Designing a minibinder against a Bacillales hydrolase

The target is a hydrolase from Bacillales, or possibly one domain of it. Its binding site is a patch of beta strands and adjoining loops.

Target sequence: MGFDILLYGKDNTIVEFYELNQSLHNEIFNANKLWRSYQELRKMSEYYRTDEEYIGSSLINLIEDLKKYKMFISKNKQVEYQEFIDKISNPQIFKISVGSD

Starting binder, 93 residues: SETYAEAEAKMRGIMAPIMKKAVVKLKVEAAPVDKKNPNFEKISKHFLRSNVKQLLKPEAEKRGLTDFQVDVGLDVGKVMMAKELKKFLPEQQ

Predicted starting complex, target first:
């Protein structure tokens, strides 16, 4: 277990636990450093030190960052990347807690 | 420069009270979580790990801890968290 996301619904109820595998994380936060231009996305760049909460506007902006950043994701990771977007974009989700080992 | 053993000794003292507070918070946070949830252990670990990091951050700033000391503290914390999580979760054996 390495980079995980706890998804919350209304009234702080836990809806789901999602693991972002290291291969996808490395694809997003690659050496080209394009991700640094994305204010909410860049906050989860450290696979081993990230501890972030996204709620309200920060969650909305994270989802927008991910959608804009999709063009930089290699074809073989596109499905997994979109699944991540879809998970956190579910209208039942009001907050996510992002943590790593 | 500071050795790992020296940093480890210092960080054990700093992390021990942090861990006690983090466990208290875990008990509150995990209380409404359905224990039948197949991810209960992973969720509980997520809570504890986040609590430790959130409590360590202001202590690190207040004390002027180096990045090396913080990393050593997180290593020490992983061992402490494993012990506390084992006590917190139901025994399987």
């Amino acid at each position: 277990m390495g980079f995980d996301i706890l998804l919350y619904g209304k009234d702080n109820t836990i809806v789901e636990f999602y693991e972002l595998n290291q291969s996808l994380h490395n694809e997003i936060f690659n050496a080209n450093k394009l991700w640094r231009s994305y204010q909410e996305l860049r906050k989860m760049s450290e696979y081993y030190r990230t501890d972030e909460e996204y709620i309200g506007s920060s969650l909305i902006n994270l989802i927008e960052d991910l959608k804009k950043y999709k063009m930089f994701i290699s074809k073989n990771k596109q499905v997994e990347y979109q699944e991540f977007i879809d998970k956190i974009s579910n209208p039942q989700i009001f907050k996510i807690s992002v943590g790593s080992d | 420069s500071e050795t790992y053993a020296e940093a480890e000794a210092k960080m054990r003292g700093i992390m021990a009270p942090i861990m006690k507070k983090a466990v208290v918070k875990l008990k509150v946070e995990a209380a409404p979580v359905d224990k039948k949830n197949p991810n209960f252990e992973k969720i509980s670990k997520h809570f504890l790990r986040s609590n430790v990091k959130q409590l360590l951050k202001p202590e690190a700033e207040k004390r002027g801890l180096t990045d090396f000391q913080v990393d050593v503290g997180l290593d020490v914390g992983k061992v402490m968290m494993a012990k506390e999580l084992k006590k917190f979760l139901p025994e399987q054996q």

The site offers hydrophobic side chains (Leu6, Ile14, Phe17), acidic ones (Asp4, Asp51, Asp101) and a stretch of accessible backbone from Ser97 to Ser100. The binder meets it mainly through helix 2. Both chains have an arginine at position 49, so take care to keep the two apart. Every structure here, and every gain, loss or tie, is computed rather than measured. Each mutant is made from, and compared with, the current lead, initially the starting binder.

1. His46Gln replaces a helix 2 histidine that hydrogen-bonds to target Asp4 and Ser97 and rests against Leu6 and Val98. If the binder carries this mutation, it is predicted to bind far less strongly. No reliable bound structure emerges. Glutamine can form hydrogen bonds, but probably cannot reproduce the ring's combination of bonding geometry and flat packing surface.

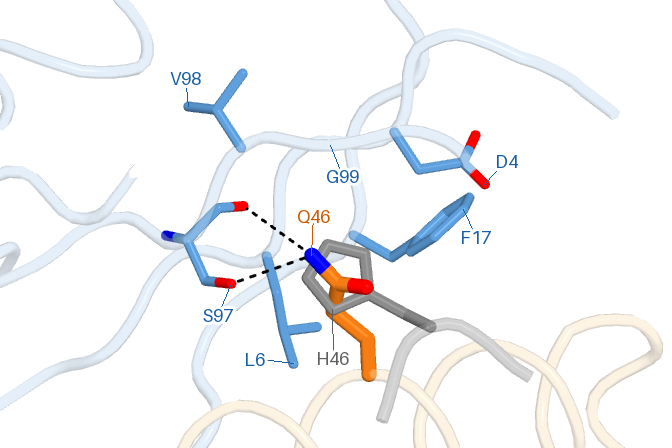
His46Gln, with the old side chain gray, the new one orange, and target residues including Asp4, Leu6, Ser97 and Val98 blue. In every panel, a dashed line is a polar contact in that particular model; the text follows the consensus of the predictions, so the two can differ.

2. Ile43Leu alters the helix 2 residue that nestles among target Leu6, Ile14 and Phe17. Adding it should make binding weaker. The mutant's placement on the target is uncertain. Since the two side chains are isomers, the patch seems to care about shape as well as hydrophobicity.

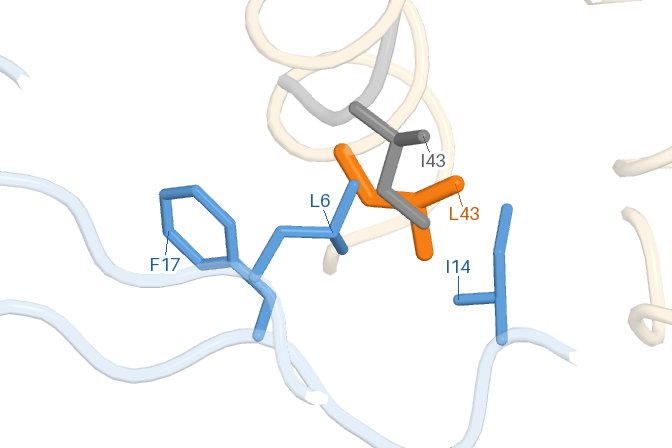
Ile43Leu beside target Leu6, Ile14 and Phe17.

3. Phe47Thr removes a helix 2 ring that lies against target Leu6 and Ile14. Versus the current lead, the mutant is predicted to bind worse. Its contacts cannot be assigned with confidence, but small, polar threonine presumably covers these nonpolar residues poorly.

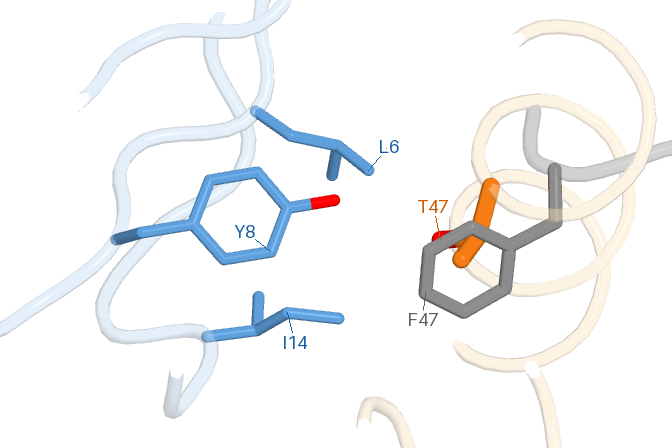
Phe47Thr beside target Leu6, Tyr8 and Ile14.

4. Asn39Ser and Arg49Asn come together. The binder's loop residue Asn39 leans on target Phe17, while its Arg49, in helix 2, forms salt bridges with target Asp4 and Asp101 and hydrogen-bonds to the Ser100 backbone. The predicted outcome against the current lead is a loss. Ser39 only grazes Phe17, and Asn49 keeps the backbone bond but neither salt bridge. Lost charge pairing is a likely cause, though either mutation could contribute.

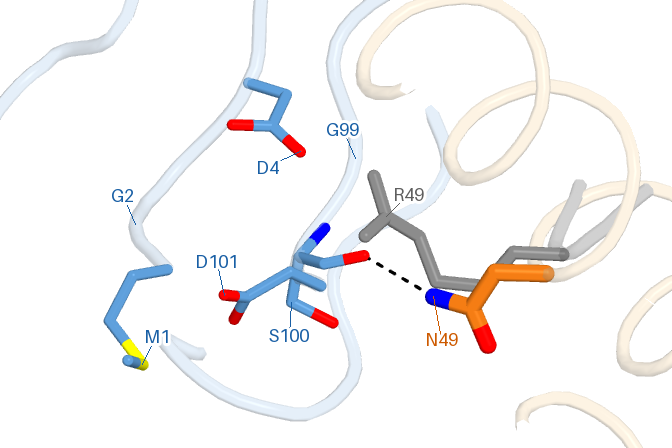
Arg49Asn with target residues including Asp4, Ser100 and Asp101.

5. Arg49Leu puts a hydrophobic side chain in place of the binder arginine that pairs with target Asp4 and Asp101. With this change, the binder is expected to hold the target less strongly. The modelled complex is too uncertain to read, but leucine has no charge to offer the two carboxylates, which may explain the loss.

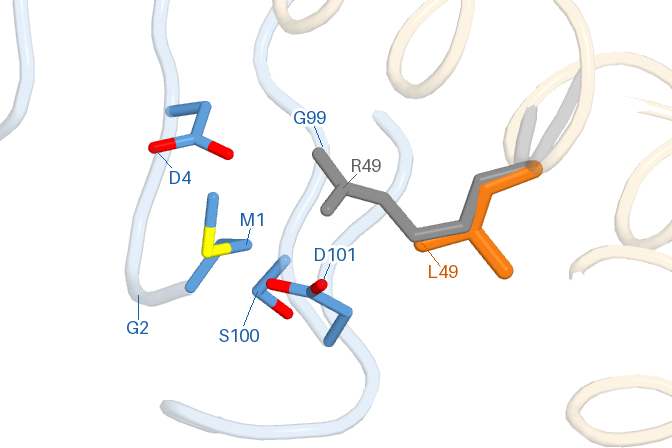
Arg49Leu near target Asp4, Gly99, Ser100 and Asp101.

6. Ile43Gly and His46Asn alter neighbouring turns of helix 2, where the isoleucine contacts target Leu6, Ile14 and Phe17 and the histidine bonds to Asp4 and Ser97. Adding both should make binding much weaker. No dependable binding mode appears. Glycine removes the side chain and tends to loosen helices, while asparagine has less reach than histidine; their shares of the damage cannot be separated.

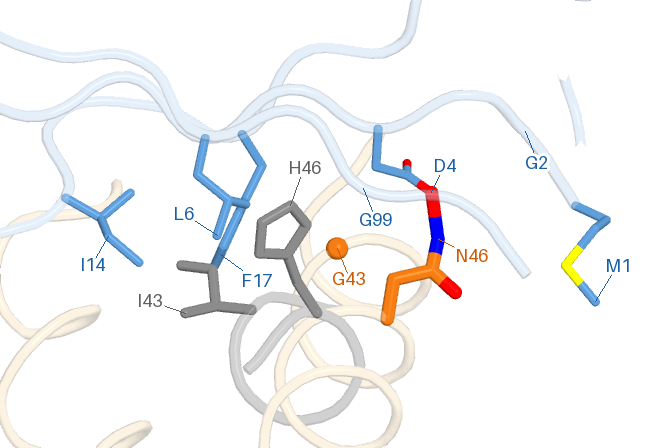
Ile43Gly and His46Asn with target residues including Asp4, Leu6, Ile14 and Phe17.

7. Arg49Pro again replaces the binder's partner for target Asp4 and Asp101. Versus the current lead, it is predicted to bind far worse. The mutant finds no convincing position on the target. Proline removes the charge and also lacks the backbone NH that a helix needs, which may be why it costs more than leucine.

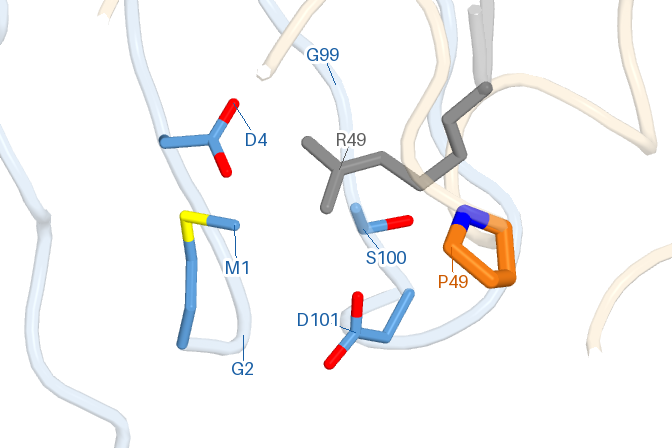
Arg49Pro, laid onto the earlier design's pose, near target Asp4, Ser100 and Asp101.

8. Lys78Pro changes a helix 3 lysine that only brushes target Asp101. The computed outcome, relative to the current lead, is a large loss. The bound arrangement is unresolved. So slight a contact is unlikely to account for this; more plausibly, proline disrupts helix 3 and the fold supporting the interface.

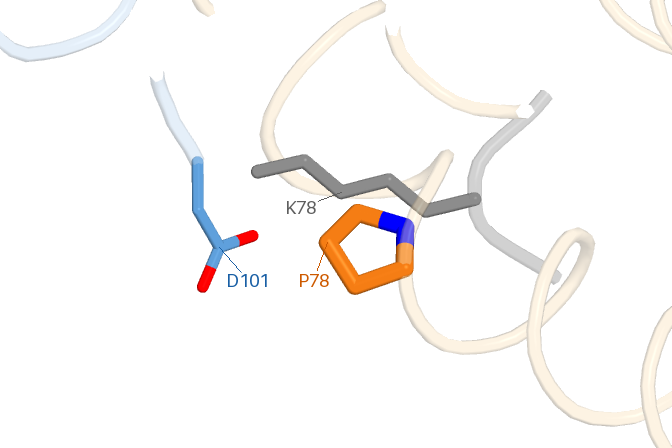
Lys78Pro with target Asp101.

9. Lys42Leu and Lys78Arg replace a helix 2 lysine resting on target Phe17 and the helix 3 lysine at the edge of target Asp101. If both are made, the binder is predicted to bind less strongly. Leu42 still meets Phe17, while Arg78 makes no lasting target contact. Losing a positive charge near target Glu19 might matter, but the contacts do not settle the cause.

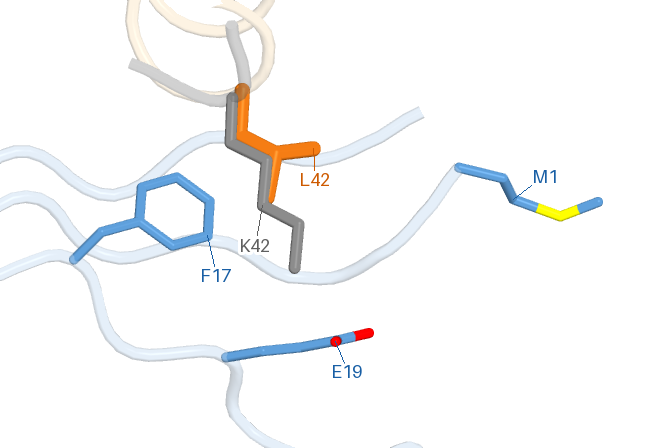
Lys42Leu beside target Met1, Phe17 and Glu19.

10. Phe47Leu and Leu74Tyr change the ring covering target Leu6 and Ile14 and a helix 3 leucine with no persistent target contact. Adding the pair should make binding tighter, and this mutant becomes the current lead. Leu47 sits against Leu6, Tyr74 skims the target's Arg49, and binder Ser50 loses its hydrogen bond to target Asp51. These contacts do not explain the gain, and neither mutation can be credited alone.

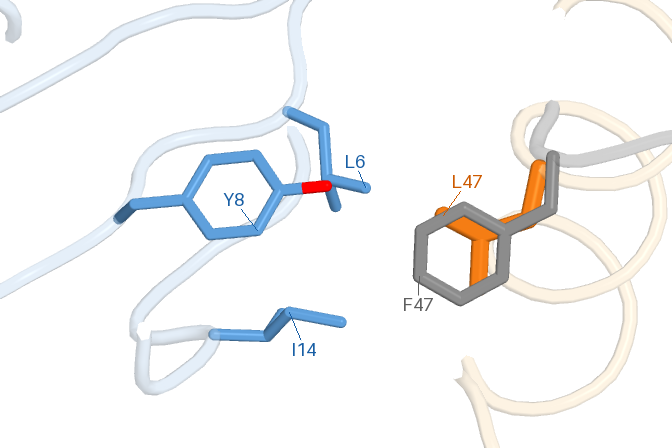
Phe47Leu beside target Leu6, Tyr8 and Ile14.

11. Tyr74Phe takes the hydroxyl off the new tyrosine, which lightly touches target Arg49. Versus the current lead, it is predicted to bind about equally well, so Tyr74 stays. Phe74 has no consistent contact with the target, and the tie suggests that the hydroxyl contributes little.

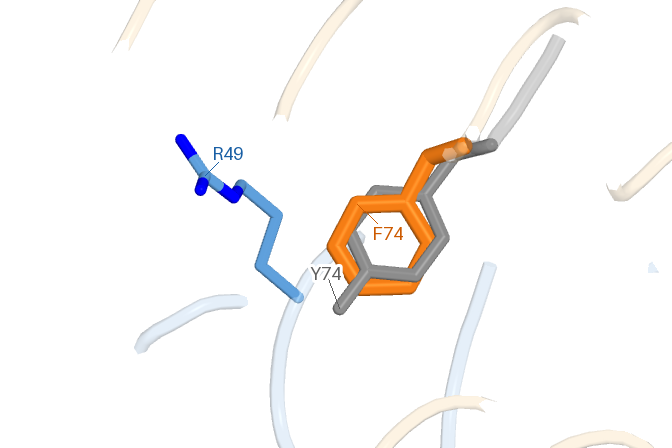
Tyr74Phe with the target's Arg49.

12. Ile43Phe and Lys53Gln both fall in helix 2. The isoleucine contacts target Leu6, Ile14 and Phe17, and the lysine lies along target Asp51 and bonds to the Ser100 backbone. The predicted outcome against the current lead is a large loss. There is no trustworthy complex to inspect. A ring may be too bulky at position 43, and the shorter, neutral glutamine may serve its acidic surroundings poorly; either or both could be responsible.

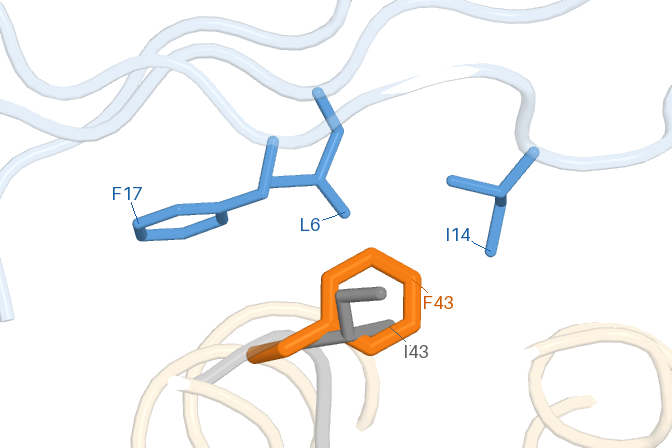
Ile43Phe beside target Leu6, Ile14 and Phe17.

13. Leu47Met exchanges the leucine on target Leu6 for a longer, unbranched side chain. So edited, the binder is expected to bind about as strongly, and Leu47 is kept. Met47 reaches both Leu6 and Ile14, and the bond from binder Ser50 to target Asp51 returns. The position seems to accept several sizeable hydrophobic residues, and extra contacts need not add up to a better design.

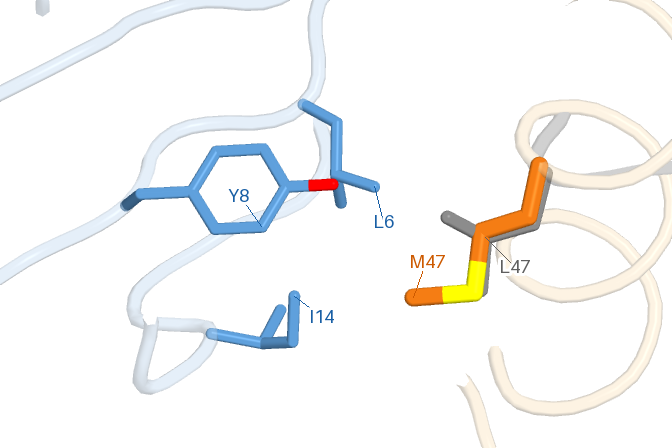
Leu47Met beside target Leu6, Tyr8 and Ile14.

14. Pro90Ala changes a residue near the end of helix 3 that has no regular contact with the target. Adding it should make binding tighter, and it is carried into the current lead. Ala90 is also clear of the target, so contacts offer no explanation. Alanine favors helices and may steady this end of the binder.

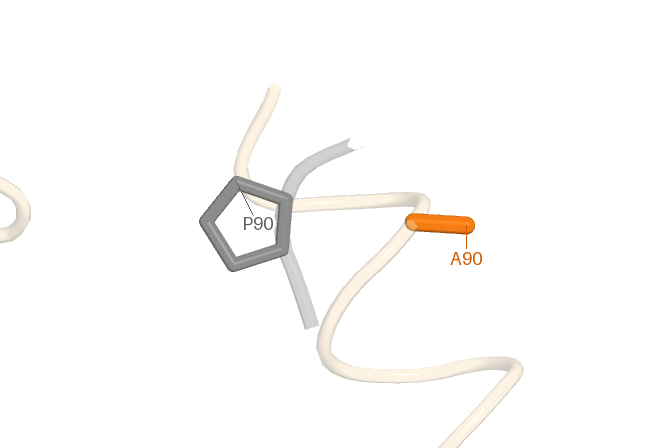
Pro90Ala, with the old binder laid onto the new pose and no target residue close enough to draw.

15. Arg49Tyr replaces the binder arginine, which in the current lead bridges target Asp4 and Asp101 and bonds to the Gly99 backbone. Versus that lead, the mutant is predicted to bind worse. Tyr49 rests against Asp101 without the salt bridges or the backbone bond, although binder Ser50 regains its bond to target Asp51. Bulk apparently cannot stand in for charge here.

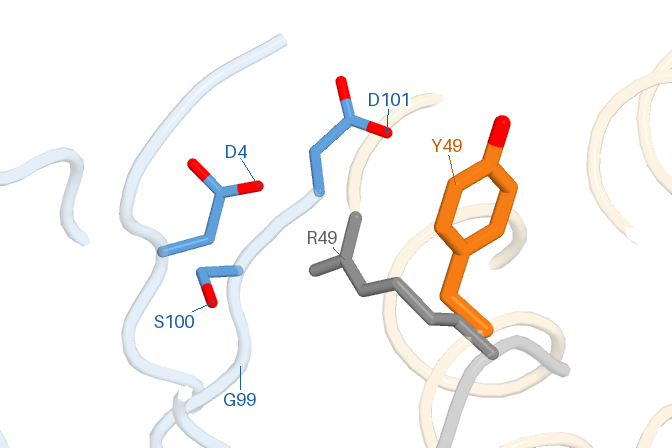
Arg49Tyr with target Asp4, Gly99, Ser100 and Asp101.

16. Glu29Lys and Arg49Leu change a helix 1 glutamate that grazes target Ile14 and the arginine bridging target Asp4 and Asp101. The computed outcome against the current lead is a large loss. Lys29 makes no stable target contact, Leu49 merely lies against Asp101, and a salt bridge from binder Lys42 to target Glu19 disappears. Arg49Leu was unfavorable alone and probably contributes, but the lead has since changed, so the larger drop cannot be pinned on Glu29Lys.

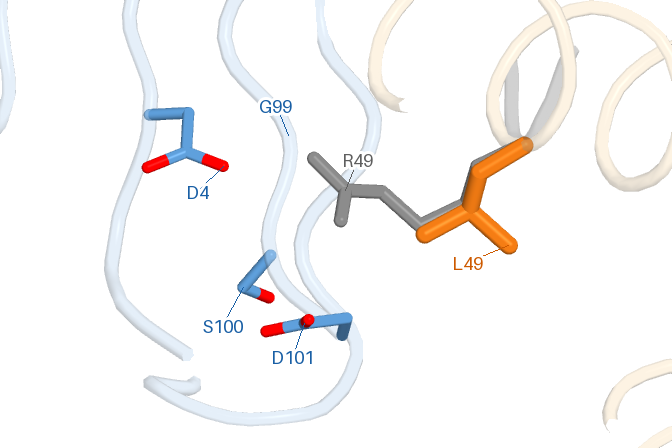
Arg49Leu with target Asp4, Gly99, Ser100 and Asp101.

17. Asp71Asn neutralizes a helix 3 aspartate that forms a salt bridge with the target's Arg49. If it is made, the binder is predicted to bind about as strongly, and Asp71 remains. Asn71 has only a glancing contact with that arginine. This bridge seems to be worth little, perhaps because water competes well for both charges.

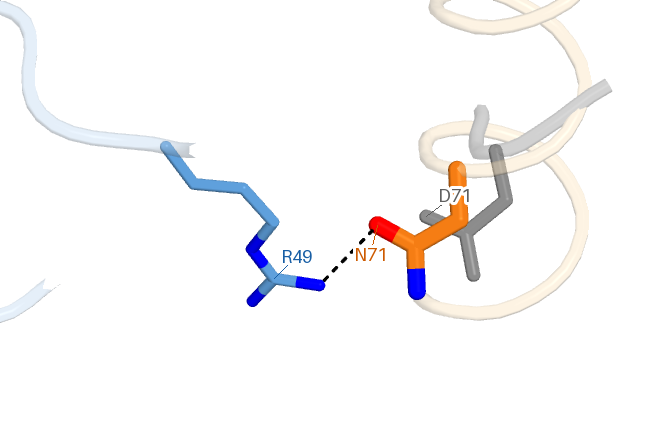
Asp71Asn with the target's Arg49.

18. Lys45Trp replaces a helix 2 lysine that forms a salt bridge with target Asp101. Adding it should make binding tighter, and the mutant becomes the current lead. Trp45 both hydrogen-bonds to Asp101 and lies against it. The indole plausibly keeps a polar link through its NH while supplying a broad, rigid surface that lysine lacks.

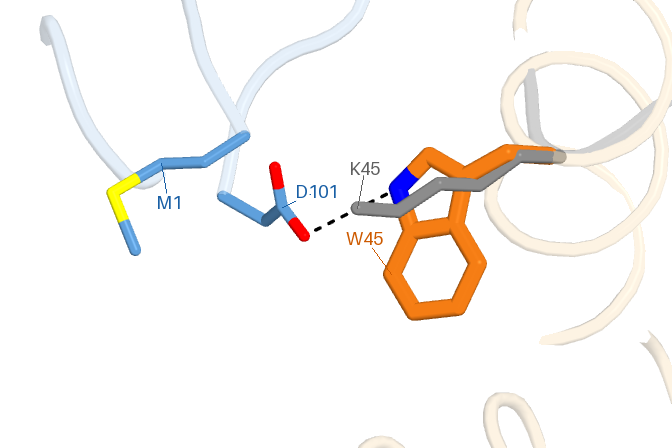
Lys45Trp beside target Met1 and Asp101.

The best design overall carries Lys45Trp, Phe47Leu, Leu74Tyr and Pro90Ala. It is predicted to bind far better than the starting binder, and its interface is modelled with confidence.

Final sequence: SETYAEAEAKMRGIMAPIMKKAVVKLKVEAAPVDKKNPNFEKISWHLLRSNVKQLLKPEAEKRGLTDFQVDVGYDVGKVMMAKELKKFLAEQQ

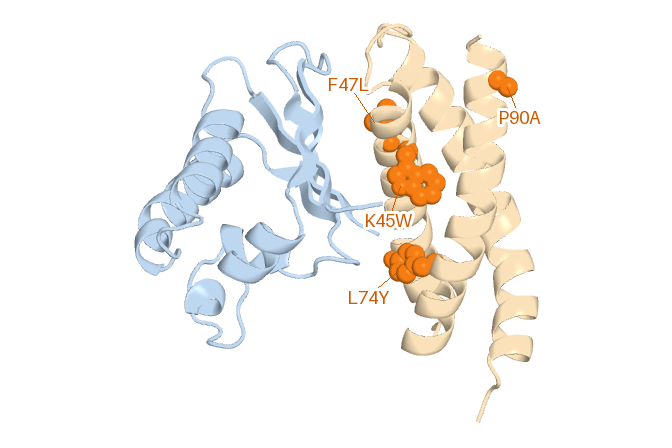
The whole final complex, with the target pale blue, the binder pale orange, and side chains that differ from the start as orange spheres.

The predictions favor an interface carried by the binder's helix 2. They prefer isoleucine at 43 against target Leu6, Ile14 and Phe17, histidine at 46 against target Asp4 and Ser97, and arginine at 49 to pair with target Asp4 and Asp101. Every mutant that alters one of these three positions fares worse. Binder position 47 suits a sizeable hydrophobic residue such as leucine or methionine, and position 45 does better with tryptophan than lysine beside target Asp101. Binder Lys42 and Lys53 are reasonable to keep, though each is changed only alongside another mutation.

In helix 3, the predictions accept aspartate or asparagine at 71 and tyrosine or phenylalanine at 74, and they favor alanine over proline at 90. They argue against reshaping the side chains at 43 or 46, putting a small polar residue at 47, removing the positive charge at 49, and placing proline within the binder's helices, even where the residue scarcely meets the target.